Nanobody design against the bacterial glutathione transferase FosA

Target sequence: MSAVQRLGHVAIRVSDMERAVSFYTGLGMRMVWEANDWCYLEAGDSRDGLALLGPKYKAAGPHFAFHFRDRAEVDVVHDRLKASGVAVGGVHDHRDGTASFYLRDPEGNWLEMLYEPPGGIPTNQPGVAQPD

Starting nanobody, numbered sequentially like the target: QVQLVESGGGLVQAGDSLRLACAASGITFSDYSMGWFRQAPGKEREYIARIYWNGVSFYYADSVKGRYTISRDNAKNTAYLQMNSLKPEDTANYYCAAVGIFGVMSNPREIAYWGQGTQVTVSS

The predicted pose of the binder on its target:
């Protein structure tokens, strides 16, 4: 049985992107992905993620995500939830190699069930360290 | 006393590359984020790039993204701006700046130190 293993990232809305990035990098996080309307930061050896959603970012709102290491587990969890009567979004494969679906918990909070590829969440920051 | 001294400016032709350097003294360089601004004649100063104090997080303005690369060498107390595929529109006085760990470049009041500037002129 596939069970959630890792709370992999939280996504929050921010109004001032530079202020937010400065704050979280100042706490020791690394910004590993930068785009005009959102950023992704990581903390620690576990690479716990924080997505900063700017005012122009419309693809998703605030949420938290469970990360899976096997792509097939996302389908298993999706189908099990659907069979149990839980409303779930469709599973989408993304260009960066991740795949996910969204759902609401009983309190209405948004969650994402995400496949994280073996290399982790992709990065576009040229200074990201290589493995030793 | 703190100094930021830019170098590497000059006259180049469109399509050329140029590397600017910003040598810092009088600070603990690794405690600062470094950034670059430019000001063309008759224009407001434009914030164009930042390398965060951690050395692995970056910002680029859309006007330079893909053509400019900011870097730092903490052992030399120096930040760099590699400028490729230069256009006449890149002609400006280029300034380096430093902010503390929690500071933002987009608010000039938070900039702790400014360089004096180095001129880059791109002819067609």
């Amino acid at each position: 049985m596939s069970a959630v293993q890792r709370l992999g990232h939280v996504a929050i809305r921010v109004s001032d992107m530079e202020r937010a990035v400065s704050f979280y990098t100042g706490l020791g996080m690394r910004m590993v992905w930068e785009a005009n309307d959102w950023c992704y930061l990581e903390a620690g050896d576990s690479r716990d993620g924080l997505a900063l959603l700017g005012p122009k970012y419309k693809a998703a709102g605030p949420h938290f995500a469970f990360h899976f290491r096997d792509r097939a587990e996302v389908d298993v969890v999706h189908d099990r939830l659907k069979a149990s009567g839980v409303a779930v979004g469709g599973v989408h494969d993304h260009r960066d190699g991740t795949a996910s679906f969204y759902l609401r918990d009983p309190e209405g909070n948004w969650l994402e069930m995400l496949y994280e590829p073996p290399g982790g969440i992709p990065t576009n920051q040229p200074g990201v360290a290589q493995p030793d | 006393q703190v100094q930021l001294v830019e170098s590497g400016g000059g006259l180049v032709q469109a399509g050329d590359s140029l590397r600017l350097a910003c040598a810092a003294s009088g600070i603990t360089f690794s405690d600062y984020s470094m950034g670059w601004f430019r000001q063309a004649p008759g224009k407001e100063r434009e914030y164009i790039a930042r390398i965060y104090w951690n050395g692995v997080s970056f910002y680029y303005a859309d006007s330079v993204k893909g053509r400019y690369t900011i870097s730092r060498d903490n052992a030399k107390n120096t930040a760099y701006l590699q400028m490729n595929s230069l256009k006449p529109e890149d002609t400006a006085n280029y300034y380096c700046a430093a902010v503390g760990i929690f500071g933002v470049m987009s608010n000039p009041r938070e900039i702790a130190y400014w360089g004096q500037g180095t001129q880059v002129t791109v002819s067609s």

All structures and binding outcomes here are computed predictions, and none comes from an experiment.

The first trial swaps Phe102 to Gly, Val104 to Thr and Glu110 to Asp, all in the nanobody's CDR3. From what the model says, this likely diminishes binding greatly. In the starting design, Phe102 rests against the target's helical residues Phe23 and Gly26, Val104 lies against target Glu18 and Arg19, and Glu110 forms a salt bridge with that arginine. The variant cannot be placed reliably on the target. Losing a ring, making a nonpolar contact polar and shortening an acid could each contribute. The starting sequence remains the working design.

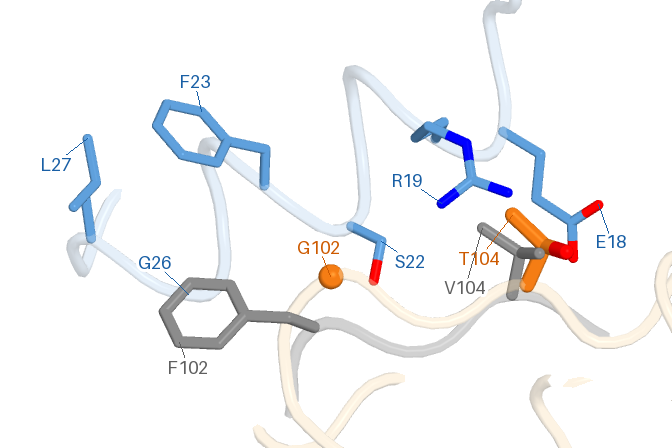
Phe102 to Gly and Val104 to Thr near target Glu18, Arg19, Phe23 and Gly26, with old side chains gray, new ones orange and target residues blue. In every panel, a dashed line is a polar contact in that particular model; the discussion ignores those that don't recur across predictions.

What is modeled next is Ser57 to Thr and Tyr59 to Trp in CDR2, with Ile101 to Val in CDR3, and the combination appears to enhance binding. Thr57 lacks the serine's hydrogen bond to the target's Met31 backbone but sits against target Thr25 and Met31. Trp59 only grazes target Glu34, as the tyrosine did, and Val101 keeps the contact with target Gly26. Binder Tyr52 loses target Thr25, and binder Phe58 loses target Gln125. These contacts do not readily explain the gain. All three swaps enter the working design.

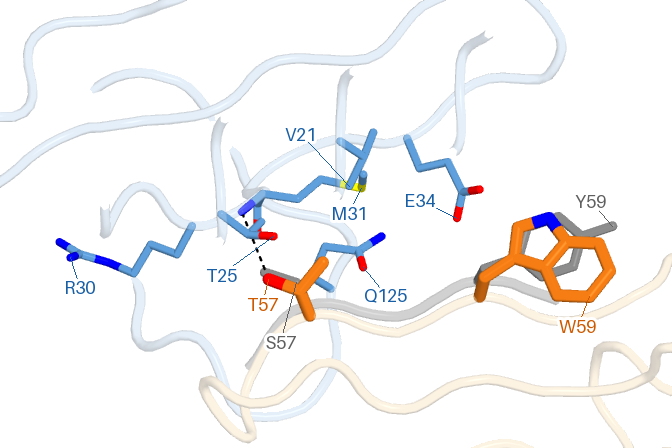
Ser57 to Thr and Tyr59 to Trp, with target Thr25, Met31, Glu34 and Gln125.

The interface after Tyr52 to Pro and Val56 to Thr in CDR2, plus Asn107 to Ser in CDR3, is plausibly far less stable. The Tyr52 ring lay on the target helix at Val21 and Ser22, whereas proline merely brushes target Thr25. Binder positions 56 and 107 have little contact before or after. Binder Trp53 and Phe102 gain hydrogen bonds, but framework Tyr47 loses its bond to target Glu18. The missing ring is a reasonable suspect, though it is not tested alone here. The swaps are dropped.

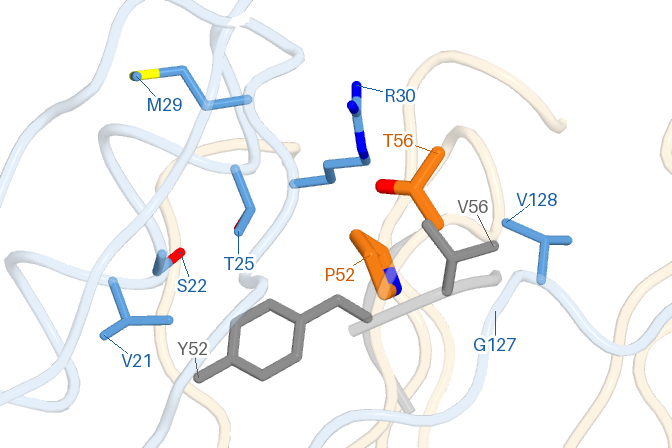
Tyr52 to Pro and Val56 to Thr, with target Val21, Ser22, Thr25, Arg30 and Val128.

It is the Phe102 to Leu variant that is assessed next, and its predicted binding is much weaker than that of the working design. Leucine in this CDR3 position still reaches target Phe23 but no longer covers target Gly26. A glycine leaves an open patch on a helix, which a broad, flat ring probably fills better than a branched chain. Phe102 stays.

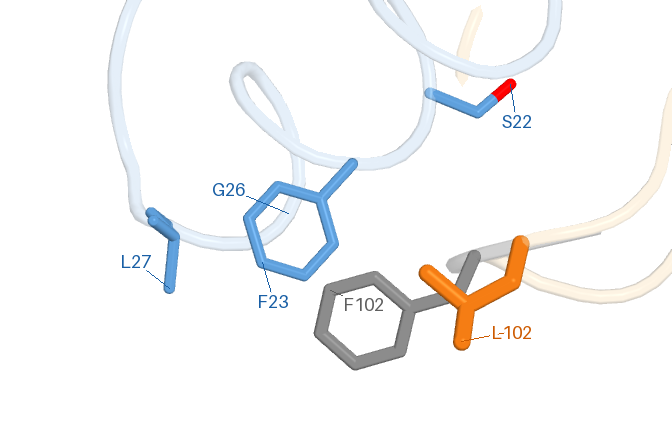
Phe102 to Leu, with target Ser22, Phe23, Gly26 and Leu27.

From what the model says, Phe58 to Gly in CDR2 likely diminishes binding sharply. The phenylalanine lies against Pro126 in a target loop, while glycine makes only glancing contact with target Glu34 and Gln125. Aromatic rings pair well with proline, so losing that surface may explain the result, perhaps along with added backbone flexibility. The swap is not kept.

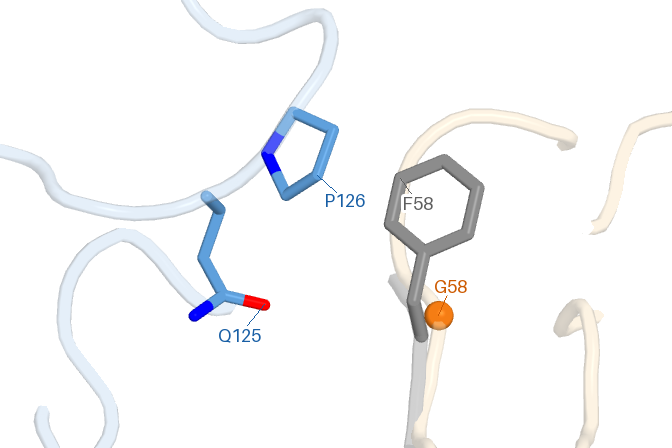
Phe58 to Gly, with target Gln125 and Pro126.

The next model combines Asn54 to Ser and Thr57 to Ser in CDR2 with Val101 to Ile in CDR3, and it appears to impair binding severely. Asn54 lightly touched target Thr25, Met29 and Arg30, and the shorter serine holds no lasting contact. Ser57 regains its bond to the target's Met31 backbone, and Ile101 meets target Gly26 as valine did. Binder Tyr52 trades target Ser22 for Thr25, and binder Tyr47 loses its bond to target Glu18. With gains and losses mixed, this trial cannot assign the cause. The working design is unchanged.

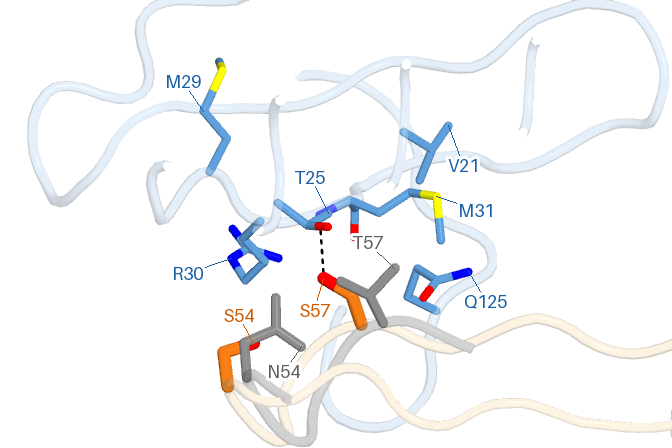
Asn54 to Ser and Thr57 to Ser, with target Thr25, Met29, Arg30 and Met31.

After Tyr52 to Phe and Phe58 to Leu in CDR2, with Glu110 to His in CDR3, the modeled interface is plausibly much less stable. Phe52 keeps target Val21 but moves from Ser22 to Thr25, and Leu58 still meets target Pro126. His110 gives up the salt bridge to target Arg19. Target Glu18 also loses its salt bridge with binder Arg50 and its hydrogen bond with binder Tyr47. Weaker pairing at this charged end of the helix may account for the decline. None of the swaps is retained.

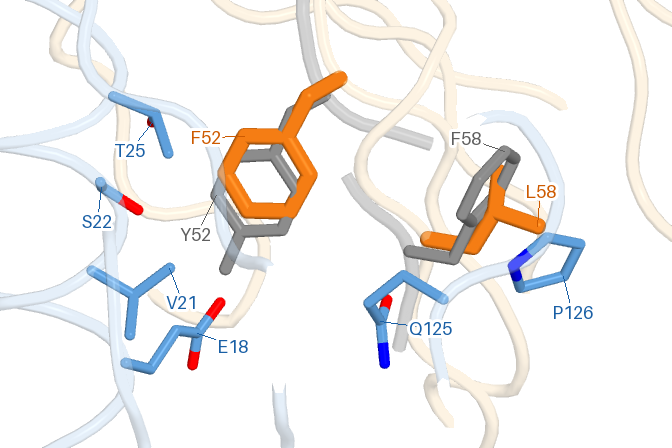
Tyr52 to Phe and Phe58 to Leu, with target Glu18, Val21, Ser22, Thr25 and Pro126.

A variant with Met34 to Ile in CDR1, and Val101 to Ile and Asn107 to Asp in CDR3, is assessed next, and its predicted binding is about on par with the working design. Binder position 34 stays clear of the target, and Ile101 keeps the contact with target Gly26. Asp107 only skims target Arg19, like the asparagine, and its charge yields no salt bridge. The nearly unchanged contacts fit the outcome, and the working design stands.

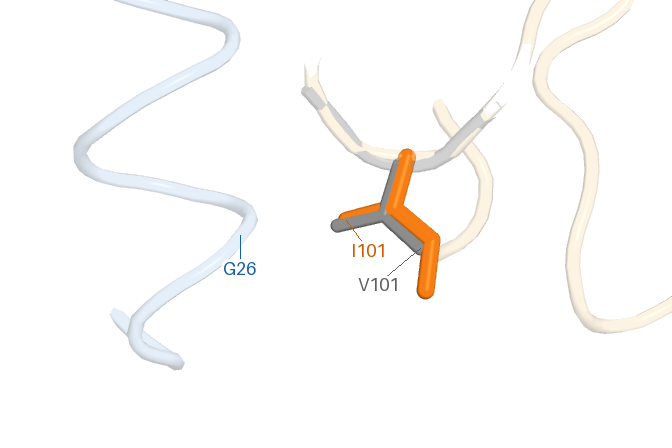
Val101 to Ile, with target Gly26.

From what the model says, Val56 to Asp in CDR2, together with Val104 to Trp and Ser106 to Asn in CDR3, likely diminishes binding greatly. Val56 sat loosely near target Arg30 and Val128. Val104 lay against target Glu18 and Arg19, and Ser106 bonded to that glutamate through both backbone and side chain. No dependable pose emerges for the variant. Larger residues may crowd the target's Glu18, although the new charge at binder position 56 could also matter. The swaps are discarded.

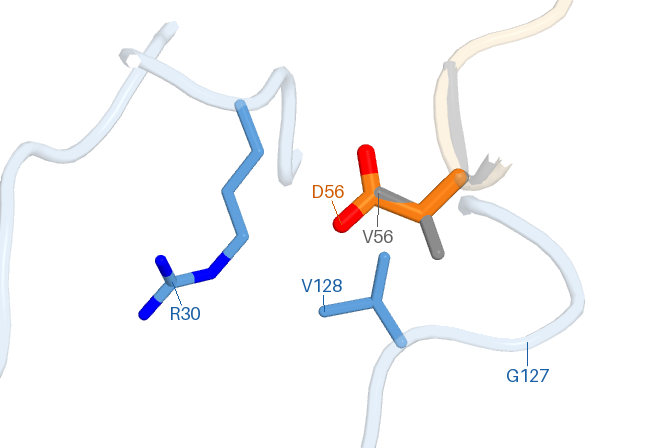
Val56 to Asp, laid onto the working design's pose, with target Arg30, Gly127 and Val128.

What is modeled in this case is Thr57 to Ser alone, and it appears to enhance binding. The CDR2 serine gives up threonine's contact with target Thr25, stays against target Met31 and restores the hydrogen bond to its backbone. Binder Tyr52 returns to target Thr25, and binder Phe58 again touches and bonds to target Gln125. Threonine's extra methyl probably hindered this arrangement. Ser57 joins the working design. In hindsight, the earlier gain likely came from Trp59, Val101 or both. Since Ile101 also appeared in a neutral variant, Ser54 becomes the main suspect in the earlier trial that included Ser57.

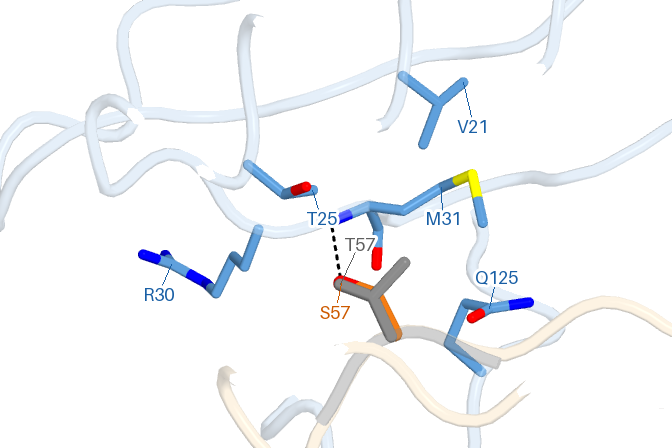
Thr57 to Ser, with target Val21, Thr25, Met31 and Gln125.

The interface after Met105 to Lys in CDR3 is plausibly far less stable. Met105 bonds to target Glu18 through its backbone, and the lysine variant has no trustworthy pose. A positive charge near a glutamate might seem attractive, and lysine has the same backbone, so the contacts do not explain this. The methionine side chain may help hold the loop in shape, and it is kept.

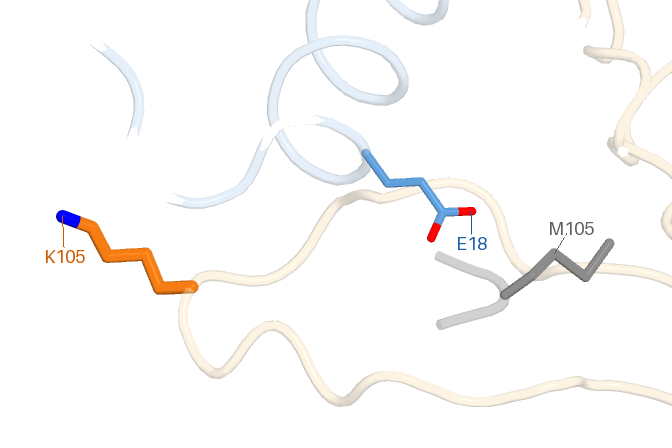
Met105 to Lys, laid onto the working design's pose, with target Glu18.

It is the Tyr52 to Asn variant that comes next, and its computed binding is much weaker than that of the working design. The CDR2 tyrosine spans target Val21, Ser22 and Thr25, whereas asparagine hydrogen-bonds to the backbone and side chain of Thr25. The nanobody shifts. Binder Trp53 and Ser57 find new bonds to the target backbone, but binder Tyr47 and Arg50 lose their hold on target Glu18. As the proline and phenylalanine variants also suggest, the whole tyrosine may help seat the binder on the helix. Tyr52 stays.

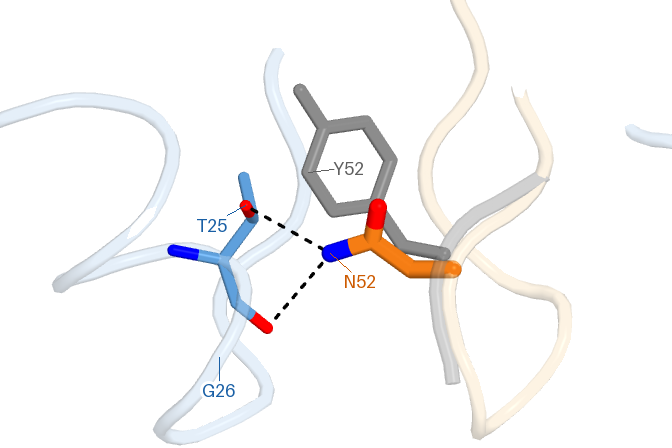
Tyr52 to Asn, with the previous binder laid onto the new pose, beside target Thr25 and Gly26.

From what the model says, Asn54 to Tyr in CDR2 likely diminishes binding by a wide margin. In the current working design, Asn54 bonds to the backbone of target Met29, in the loop after the helix. Tyrosine instead leans on target Thr25, which binder Tyr52 loses. Binder Ser57 gains a bond to target Glu34, but binder Arg50 loses its bond to target Ser22, and Tyr47 no longer rests against target Glu18. Asparagine seems to have the reach this spot needs, with serine too short and tyrosine too bulky. The swap is dropped.

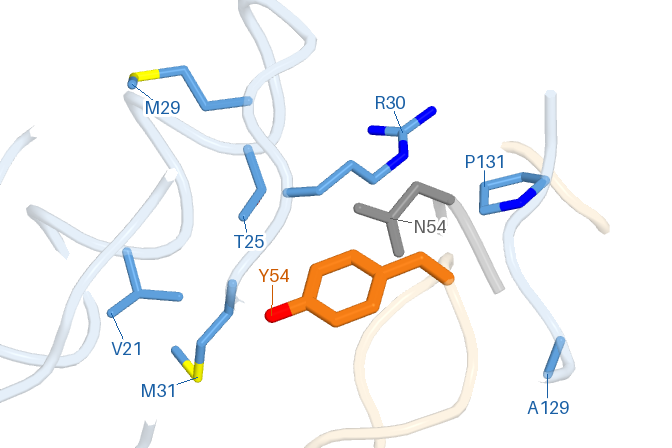
Asn54 to Tyr, with target Thr25, Met29, Arg30 and Met31.

Modeled here are Phe58 to Ile in CDR2, and Gly103 to Glu and Ser106 to Ala in CDR3, which together appear to impair binding severely. Phe58 lay against target Gln125 and Pro126, the Gly103 backbone bonded to target Ser22, and the Ser106 hydroxyl bonded to target Glu18. The variant finds no convincing position on the target. It removes a ring and a hydroxyl and adds a charged side chain where there may be little room, so the cause cannot be singled out. The working design is unchanged.

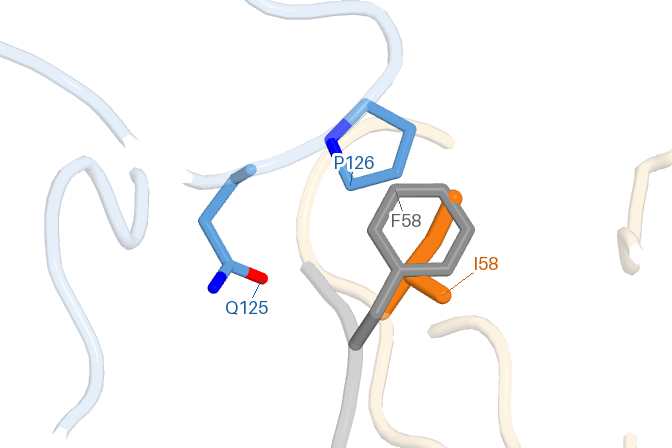
Phe58 to Ile, laid out beside target Gln125 and Pro126.

The interface after Val104 to His in CDR3 is plausibly much less stable. Histidine keeps the valine's contact with target Glu18 and Arg19 and adds hydrogen bonds to both. However, binder Tyr47 loses target Glu18, and binder Tyr52 loses target Ser22. The new bonds apparently come at the expense of the surrounding fit. A compact nonpolar residue seems preferable, consistent with the threonine and tryptophan variants. Val104 is kept.

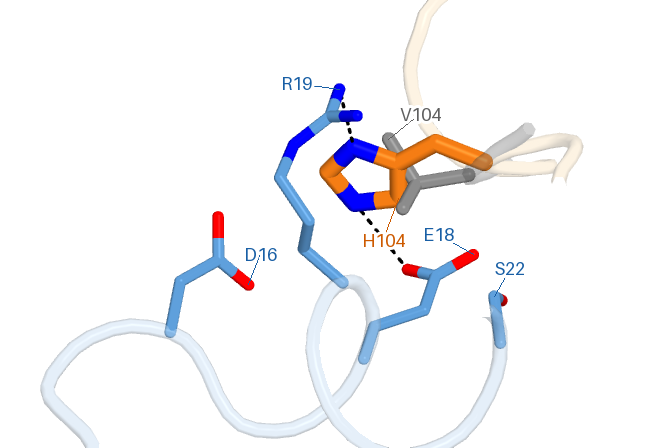
Val104 to His, with target Asp16, Glu18, Arg19 and Ser22.

The best design differs from the start by Tyr59 to Trp and Ile101 to Val. Its predicted binding is far better than the starting nanobody's, and confidence in the modeled interface is moderate. In this model, Trp59 sits against target Glu34, and framework Asp62 hydrogen-bonds to target Asn36.

Final sequence: QVQLVESGGGLVQAGDSLRLACAASGITFSDYSMGWFRQAPGKEREYIARIYWNGVSFWYADSVKGRYTISRDNAKNTAYLQMNSLKPEDTANYYCAAVGVFGVMSNPREIAYWGQGTQVTVSS

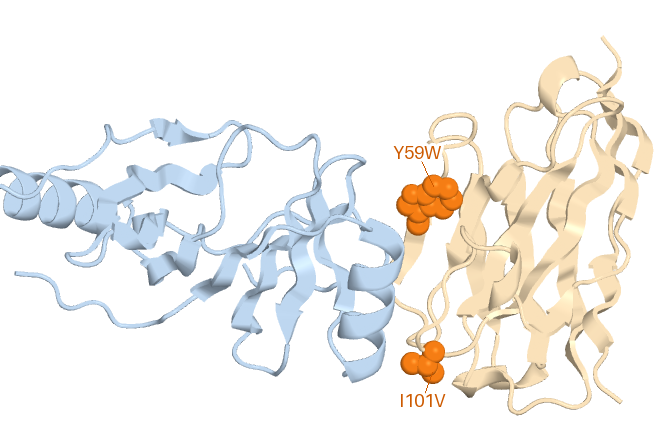
The final complex, with the target pale blue, the binder pale orange and side chains that differ from the start as orange spheres.

The predictions favor a binder that grips the target helix from Glu18 to Gly26. At its charged end, target Glu18 takes a salt bridge from binder Arg50 and hydrogen bonds from Tyr47, Ser106 and the CDR3 backbone, while target Arg19 pairs with binder Glu110. Along the helix, the models prefer aromatic cover from binder Tyr52, Trp53 and Phe102, with small Gly103 and Val104 close in. Beyond it, small polar Asn54 and Ser57 bond to the target backbone at Met29 and Met31, the binder's Phe58 ring covers target Pro126, and binder Trp59 and Lys65 meet target Glu34.

The predictions argue against giving up the rings at binder positions 52, 58 and 102, adding bulk at 54, 57 or 104, and putting lysine at 105. They also disfavor new hydrogen bonds that come at the cost of the existing contacts around target Glu18.